A tyrosine on one of the target's helices lies in the midst of the antibody's light-chain loops, offering them both an aromatic face and a hydroxyl group. The target is a putative iron-only hydrogenase system regulator from Bacillota, and the binder is an antibody Fv. All structures and binding outcomes here come from a computer model of the interface, not from measurement.

Target sequence: MLFCKGLSAQARRKHIVIILRFCAFTQNLFLLLRRRDLMETRVALIGIIVGNRNESTKLNEILHEYGQYVVGRMGVPYKDKDINVISIIVDAPQDVISALSGKIGMIPEISTKTIYPPMPQ

Starting Fv: VH: QVQLVQSGAEVKKPGSSVKVSCKASGYTFTDYLMHWVRQAPGQGLEWIGYINPEDGDTEYNQNFKDKATITADESTNTAYMELSSLRSEDTAFYFCARIAPGDTYWGQGTTVTVSS VL: DIQLTQSPSSLSASVGDRVTMSCKSSQSLYDSRFKTNYLAWYQQKPGKAPKLLIYWASKLASGVPSRFSGSGSGTDFTLTISSLQPEDIATYYCHQSLSGYTFGGGTKLEIK

Backbone model:
Amino acid sequence: MLFCKGLSAQARRKHIVIILRFCAFTQNLFLLLRRRDLMETRVALIGIIVGNRNESTKLNEILHEYGQYVVGRMGVPYKDKDINVISIIVDAPQDVISALSGKIGMIPEISTKTIYPPMPQ
Amino acid sequence: QVQLVQSGAEVKKPGSSVKVSCKASGYTFTDYLMHWVRQAPGQGLEWIGYINPEDGDTEYNQNFKDKATITADESTNTAYMELSSLRSEDTAFYFCARIAPGDTYWGQGTTVTVSS
Amino acid sequence: DIQLTQSPSSLSASVGDRVTMSCKSSQSLYDSRFKTNYLAWYQQKPGKAPKLLIYWASKLASGVPSRFSGSGSGTDFTLTISSLQPEDIATYYCHQSLSGYTFGGGTKLEIK
Repeated sequence: MLFCKGLSAQARRKHIVIILRFCAFTQNLFLLLRRRDLMETRVALIGIIVGNRNESTKLNEILHEYGQYVVGRMGVPYKDKDINVISIIVDAPQDVISALSGKIGMIPEISTKTIYPPMPQ
Repeated sequence: QVQLVQSGAEVKKPGSSVKVSCKASGYTFTDYLMHWVRQAPGQGLEWIGYINPEDGDTEYNQNFKDKATITADESTNTAYMELSSLRSEDTAFYFCARIAPGDTYWGQGTTVTVSS
Repeated sequence: DIQLTQSPSSLSASVGDRVTMSCKSSQSLYDSRFKTNYLAWYQQKPGKAPKLLIYWASKLASGVPSRFSGSGSGTDFTLTISSLQPEDIATYYCHQSLSGYTFGGGTKLEIK
């Protein structure tokens, strides 16, 4: 940016580099590239019902693996039905949410459902 | 068990189009992005684009924006990729893939051959 | 789009050797919001679909032998095989998922 100043009317040639216009162009391109460097994220609620407490170790390993994306977690043991009910709130890129829910869904004797906000239009 | 089963091989003439299908099973189709990847003979992997079957959102590799159209049908759990204005350079092996960090599955691939 | 450059394009090694290969990105793959590098490594054997080895630069995918490891951050990444096995003959691709989804050109690994 330090070399960008003056008037674009100074010189205009088809085969001559116009420094002021190059500087303005490079600055605008640099600012545009900076604005697009972050991928979009979504909030999701992942509901989990798992039987038998023996499966909680695998679930906790998966949640730790993706822990940077977890916003909140709540779990309730439900002894009458021999299940655990767990809710997880995540904020992450779509493919991360998909990977997390997919790994959880592969746990034996588990039921899971991922809920998203209404689609933005 | 996650399965991605693609349609069979295609032989096409230059200037025509082709539509490759990818039928998903063993998971909730709308929960995952579906990607398409090309591999020309003896060459590397080239990402084409994805669709989010939940809302129809797509993103394309810049090199394929005017070549490929990716769609999905939730009622059949099937993603599609259509290639238009085929040229000999489009001869390749085409994969669908469910690409995610630590959770990736690939279809078996579909050969598309473009020849006169 | 982000460009990934792999080197070398091919290499030969003996069973038991320590093998390394490089992937360089035209832009940083580090997302500071999540302290995560969006770089993965895939193995592809002839006639087969690719197989995920490493994600987030250094995390070993499920079922992948521990002789595989990934390292690096930002723009420079390395895949290492600590003791080469005959079944490791393949082409190895790096892949980024920070902005778009692009693959490197590949490193073909052969056994002497």

That tyrosine is Y69. The site also includes the stretch from R36 to R42 and a helix running from Q94 to M106. Target residues have no prefix, while H: and L: mark the binder's heavy and light chains, each numbered sequentially rather than by an antibody scheme. Each mutant is compared with the parent, the best design up to that point.

## Mutant 1

Q: H:G102 in CDR-H3 hydrogen-bonds to K103 through its backbone. L:R33 in CDR-L1 rests against L38 and bonds to the M39 backbone. What happens when H:G102D and L:R33P are combined?

A: The mutant is far less likely to bind, by the model, which cannot place it reliably on the target. Aspartate may crowd a turn suited to glycine, and proline restricts the backbone while removing arginine's donors. Either replacement could be responsible.

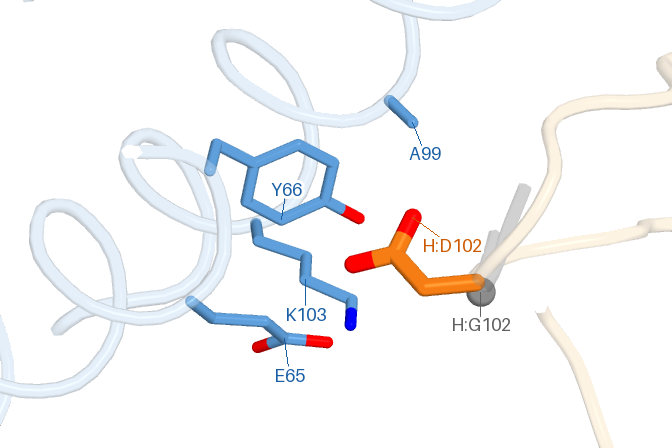
H:G102D is laid onto the parent's pose near E65, Y66, A99 and K103, with the old side chain gray, the new one orange and target residues blue. Only one of the repeated predictions is pictured each time, with dashes for its possible hydrogen bonds; the text counts only contacts that most of the models share.

## Mutant 2

Q: L:Y38 in CDR-L1 lies against M39 and hydrogen-bonds to Y69. How does L:Y38W fare?

A: It scores far below the parent, and no trustworthy complex emerges. Tryptophan is still aromatic, but it is wider and lacks the hydroxyl, so it probably cannot reproduce tyrosine's fit between these residues.

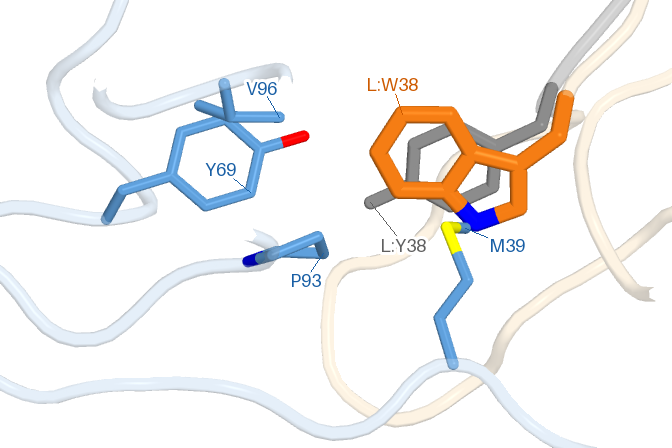
L:Y38W is shown with M39, Y69, P93 and V96.

## Mutant 3

Q: L:L98 in CDR-L3 makes a nonpolar contact with M39. What is the effect of its isomer, in L:L98I?

A: The replacement is predicted to be tolerated, scoring about level with the parent, which stays. Isoleucine touches both L38 and M39 and forms a backbone-to-backbone hydrogen bond with M39. Nearby, L:F34 reaches P93 and L:S99 bonds to the D37 backbone. These additions bring no clear gain, so a longer list of contacts need not mean a better design.

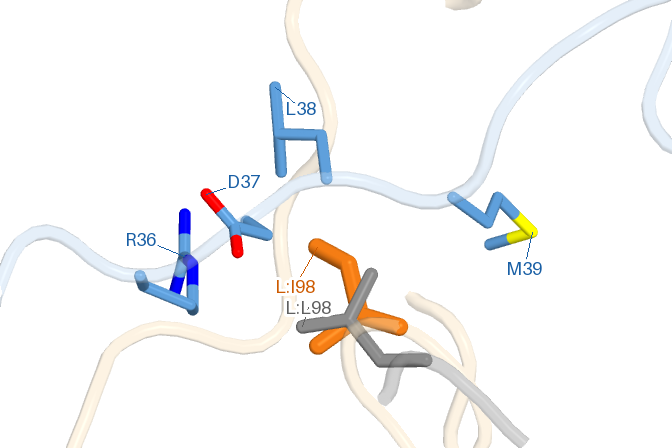
L:L98I is shown beside R36, D37, L38 and M39.

## Mutant 4

Q: H:D31 in CDR-H1 hydrogen-bonds to S98 through its backbone. What does H:D31T do?

A: It is predicted to boost binding greatly, and this mutant becomes the parent. Threonine keeps the backbone bond and also nestles against S98 and S101. Its neighbor H:Y32 gives up a bond to the S98 backbone but settles onto A99 and G102. H:D103 shifts from A99 to K103, and L:Y101 loses its hydrogen bond to D95.

This face of the helix carries small, uncharged residues. Threonine, with its methyl group, likely suits it better than a carboxylate, which is costly to withdraw from water.

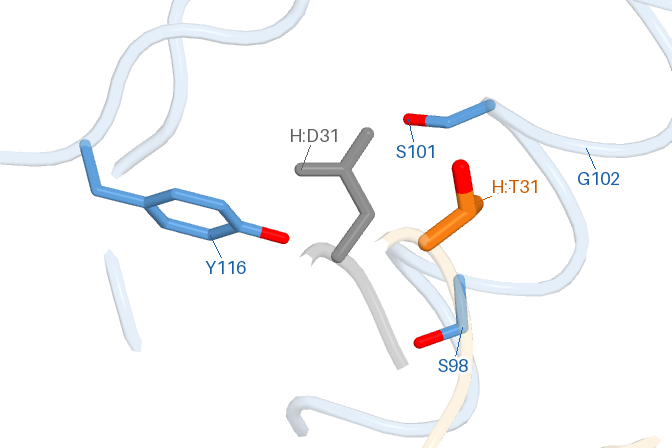
H:D31T is shown with S98, S101, G102 and Y116.

## Mutant 5

Q: L:F34 in CDR-L1 sits against T41 and Y69. How does the model respond when L:F34Y adds a hydroxyl?

A: The modelled interface deteriorates, so phenylalanine stays. Tyrosine retains both contacts, touches Q68 and D91, and hydrogen-bonds to the D91 backbone. The contacts do not explain the decline, though burying the hydroxyl may cost more than its bond repays.

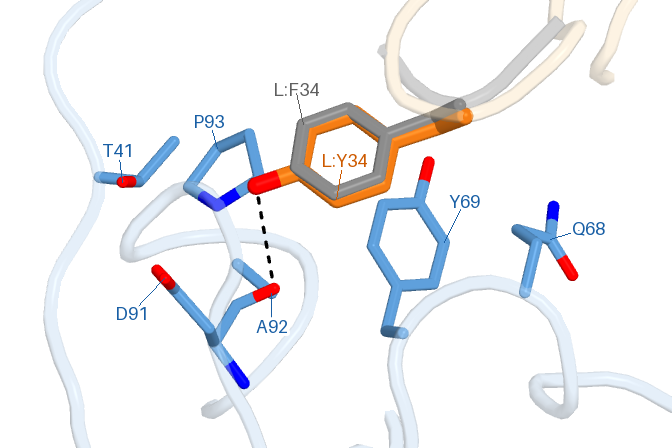
L:F34Y is shown among T41, Q68, Y69, D91, A92 and P93.

## Mutant 6

Q: H:Y32 in CDR-H1 covers S98, A99 and G102. What follows when H:Y32F removes its hydroxyl?

A: This mutant scores below the parent and is set aside. Phenylalanine still meets S98 and A99 but no longer G102. H:T31 loses its packing against S98 and H:L33 leaves Q94, although H:D103 regains A99. The full length of tyrosine seems to help seat the loop along the helix.

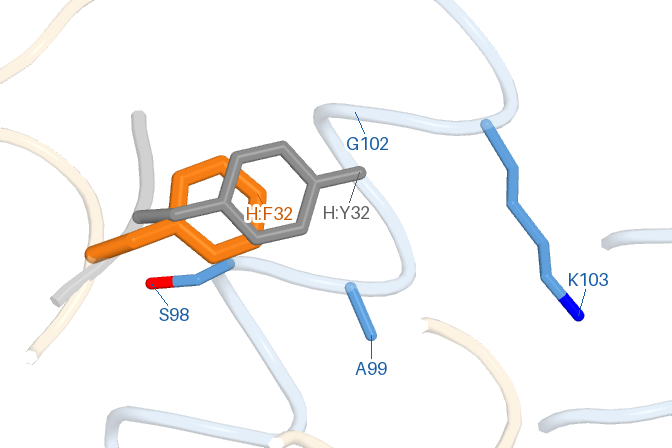
H:Y32F is shown next to S98, A99, G102 and K103.

## Mutant 7

Q: In the parent carrying H:D31T, L:Y38 still touches M39 and bonds to Y69. How does L:Y38W behave in this background?

A: It is again predicted to be severely damaging, leaving the binding arrangement uncertain. The gain in the heavy chain apparently cannot offset a poor fit at this light-chain position.

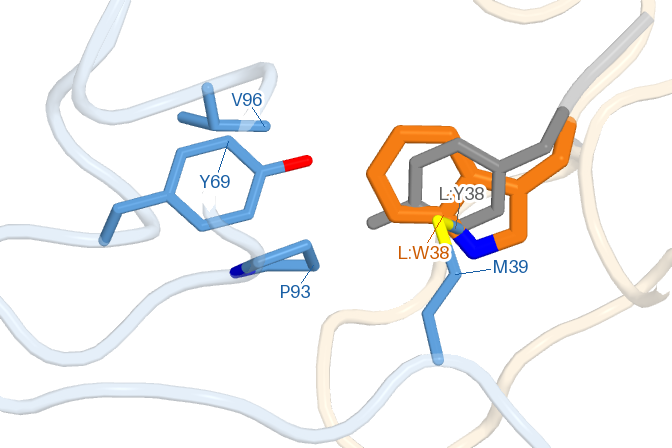
L:Y38W, in the H:D31T background, is shown with M39, Y69, P93 and V96.

## Mutant 8

Q: L:W56 in CDR-L2 spreads across E65, Y66 and Y69. What comes of L:W56R, which puts a positive charge in its place?

A: Predicted binding diminishes sharply, and the model finds no convincing placement. Arginine could in principle pair with E65, but a flexible charged chain is probably a poor substitute for a broad ring against the target's tyrosines.

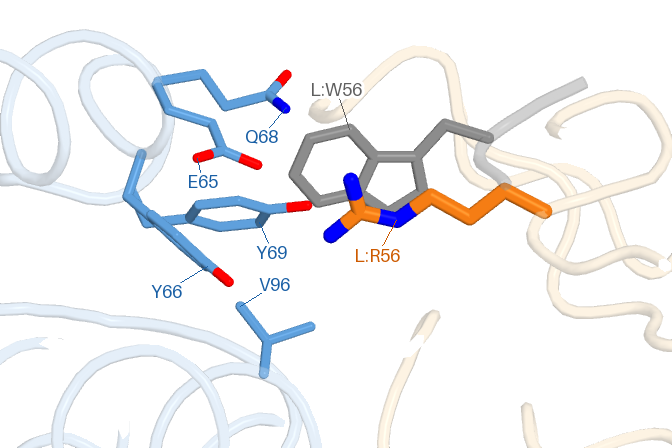
L:W56R is shown with E65, Y66, Q68, Y69 and V96.

## Mutant 9

Q: L:Y38V puts a small branched side chain where tyrosine contacts M39 and Y69. What is the result?

A: The mutant is much less likely to bind, by the model. Valine has no lasting contact with the target, L:L98 comes away from M39, and H:T31 loses its packing against S98. A few gains elsewhere, including L:F34 against P93, do not compensate. Since both larger and smaller replacements fare badly, the position appears to need tyrosine's shape, its hydroxyl, or both.

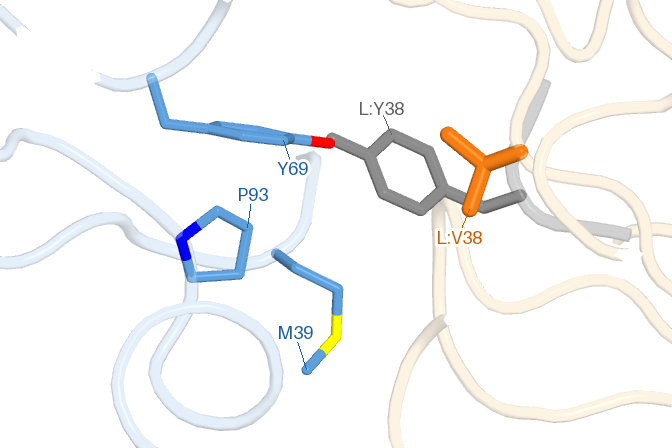
L:Y38V is shown near M39, Y69 and P93.

## Mutant 10

Q: L:S99 in CDR-L3 has no consistent contact with the target. Does L:S99R make a difference?

A: The replacement is predicted to be advantageous, and it joins H:D31T in the parent. Arginine forms a salt bridge with D37 and a hydrogen bond to that residue's backbone. Its length and charge likely let it reach an acidic partner beyond serine's range, with no existing contact sacrificed.

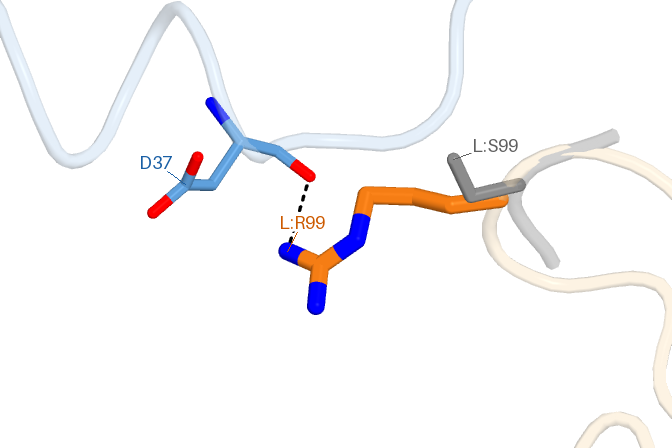
L:S99R is shown with D37.

## Mutant 11

Q: L:T36 in CDR-L1 hydrogen-bonds to Q68. Where does L:T36A stand against the parent?

A: It scores far below. Alanine only grazes Q68 and Y69, and added contacts from H:D103 to A99 and L:W56 to E65 do not make up the difference. The likeliest cause is the missing hydroxyl, which leaves Q68 without this polar partner.

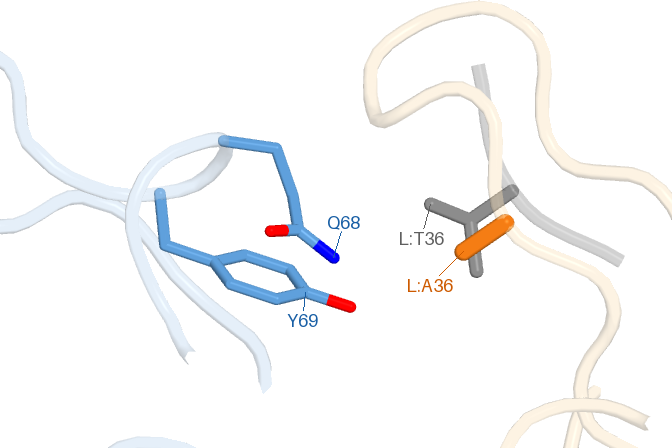
L:T36A is shown beside Q68 and Y69.

## Mutant 12

Q: H:Y32M offers a flexible nonpolar chain where the tyrosine ring lies over S98, A99 and G102. How does the interface respond?

A: The modelled interface deteriorates markedly. Methionine touches only G102, and H:T31 loses both its backbone bond and its packing at S98. H:L33 picks up D95 and S98, while L:R33 slips off L38. The shift suggests that a rigid ring helps position CDR-H1, consistent with the milder loss for phenylalanine.

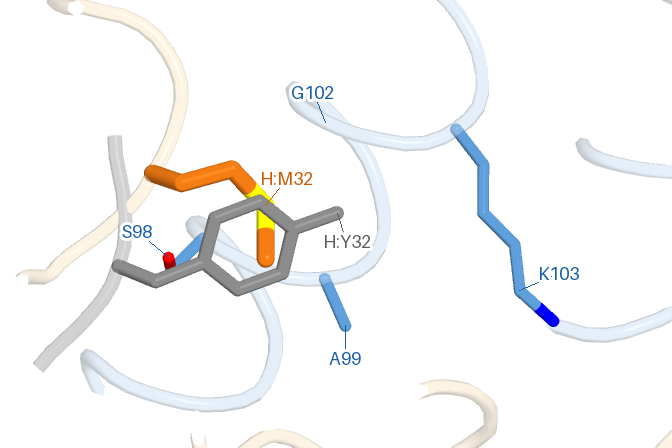
H:Y32M is shown with S98, A99, G102 and K103.

## Mutant 13

Q: H:Y32 rests on S98, A99 and G102, while L:Y101 in CDR-L3 only brushes D95. What do H:Y32K and L:Y101R do together?

A: The pair is predicted to diminish binding greatly. Arginine forms a salt bridge with D95, and lysine touches S98 and bonds to its backbone. However, lysine leaves A99 and G102 uncovered, H:T31 loses its packing on S98 and S101, and H:D103 trades K103 for A99. L:W56 and L:K59 gain contact with E65. Losing H:Y32 is a plausible cause, given the earlier mutants, but the effect of L:Y101R alone is unknown.

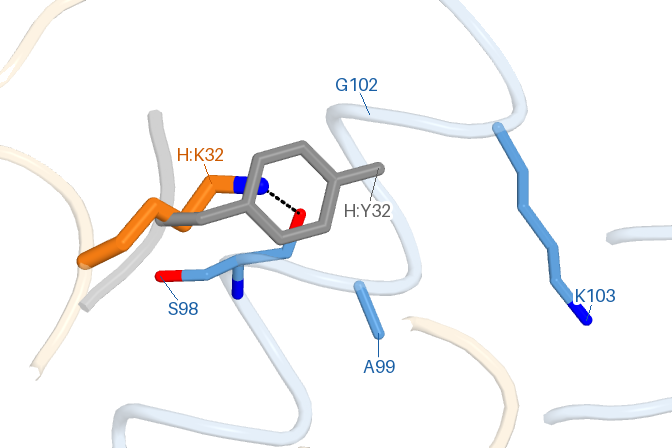
H:Y32K is shown near S98, A99, G102 and K103.

## Mutant 14

Q: L:Y55, a framework residue beside CDR-L2, hydrogen-bonds to E65. How does L:Y55K compare?

A: It is predicted to be highly damaging, and the model settles on no dependable complex. Although lysine complements the charge of E65, it may lack the rigidity needed to hold a donor in place. Repulsion from the target's K103 is another possibility.

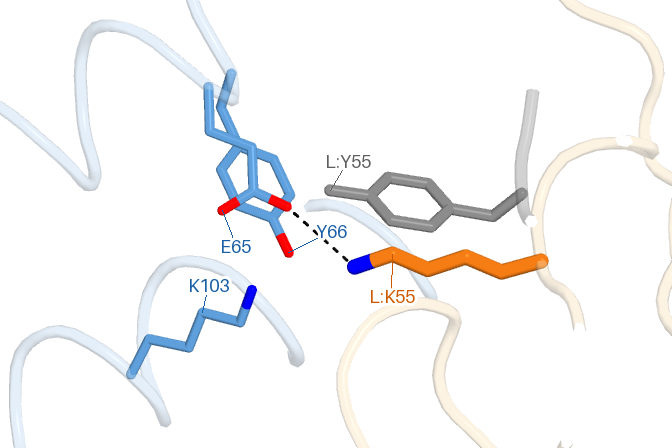
L:Y55K is shown with E65, Y66 and K103.

## Mutant 15

Q: L:A61 in CDR-L2 has no regular target contact, and L:L98 leans on M39. What is the outcome of L:A61Q with L:L98F?

A: The modelled interface improves, and both replacements are kept. Glutamine remains out of steady contact, while phenylalanine spans D37, L38 and M39. L:D31 gains a bond to the M39 backbone, L:Y38 reaches P93, and L:R99 exchanges its bond to the D37 backbone for one to the R36 backbone. A broad ring may cover this stretch better than leucine or isoleucine, but neither replacement is tested alone, so the credit belongs to the pair.

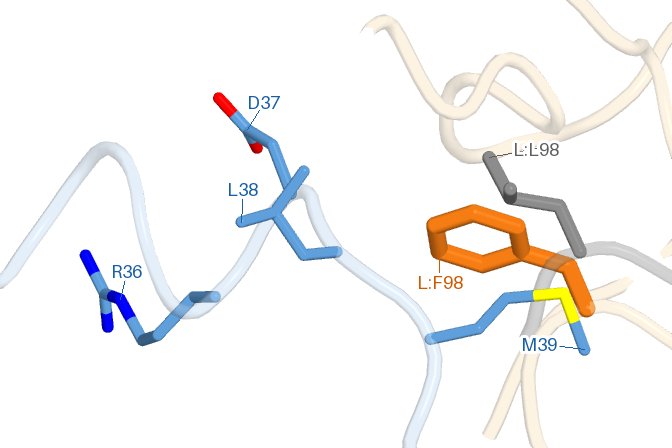
L:L98F is shown against R36, D37, L38 and M39.

## The resulting design

The best design overall carries H:D31T, L:A61Q, L:L98F and L:S99R. It scores far above the starting Fv, and its predicted interface is confident.

Final Fv: VH: QVQLVQSGAEVKKPGSSVKVSCKASGYTFTTYLMHWVRQAPGQGLEWIGYINPEDGDTEYNQNFKDKATITADESTNTAYMELSSLRSEDTAFYFCARIAPGDTYWGQGTTVTVSS VL: DIQLTQSPSSLSASVGDRVTMSCKSSQSLYDSRFKTNYLAWYQQKPGKAPKLLIYWASKLQSGVPSRFSGSGSGTDFTLTISSLQPEDIATYYCHQSFRGYTFGGGTKLEIK

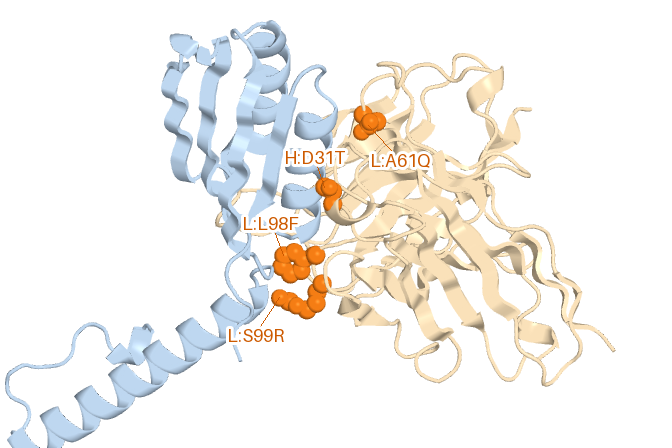
The whole final complex is shown with the target pale blue, the binder pale orange and side chains that differ from the start as orange spheres.

## What this target wants

Around E65, Y66, Q68 and Y69, the predictions favor aromatic rings and well-placed hydroxyls. L:Y38 bonds to Y69, L:T36 to Q68 and L:Y55 to E65, while L:W56 and L:F34 supply flat nonpolar surfaces.

Along the helix from S98 to G102, they favor uncharged H:T31 and the complete tyrosine of H:Y32. CDR-H3 adds backbone bonds from H:P101 to Y66 and from H:G102 to K103, though neither position is tested alone.

From R36 to M39, they favor a hydrophobic residue at L:98, with phenylalanine in the best combination, and a long donor in L:R99. That arginine first pairs with D37, but in the final model it bonds to the backbone of R36 and L38.

The predictions argue against resizing L:Y38, stripping the hydroxyl from L:T36 or H:Y32, adding one to L:F34, or trading an interface ring for a flexible chain, even when an opposite charge waits nearby.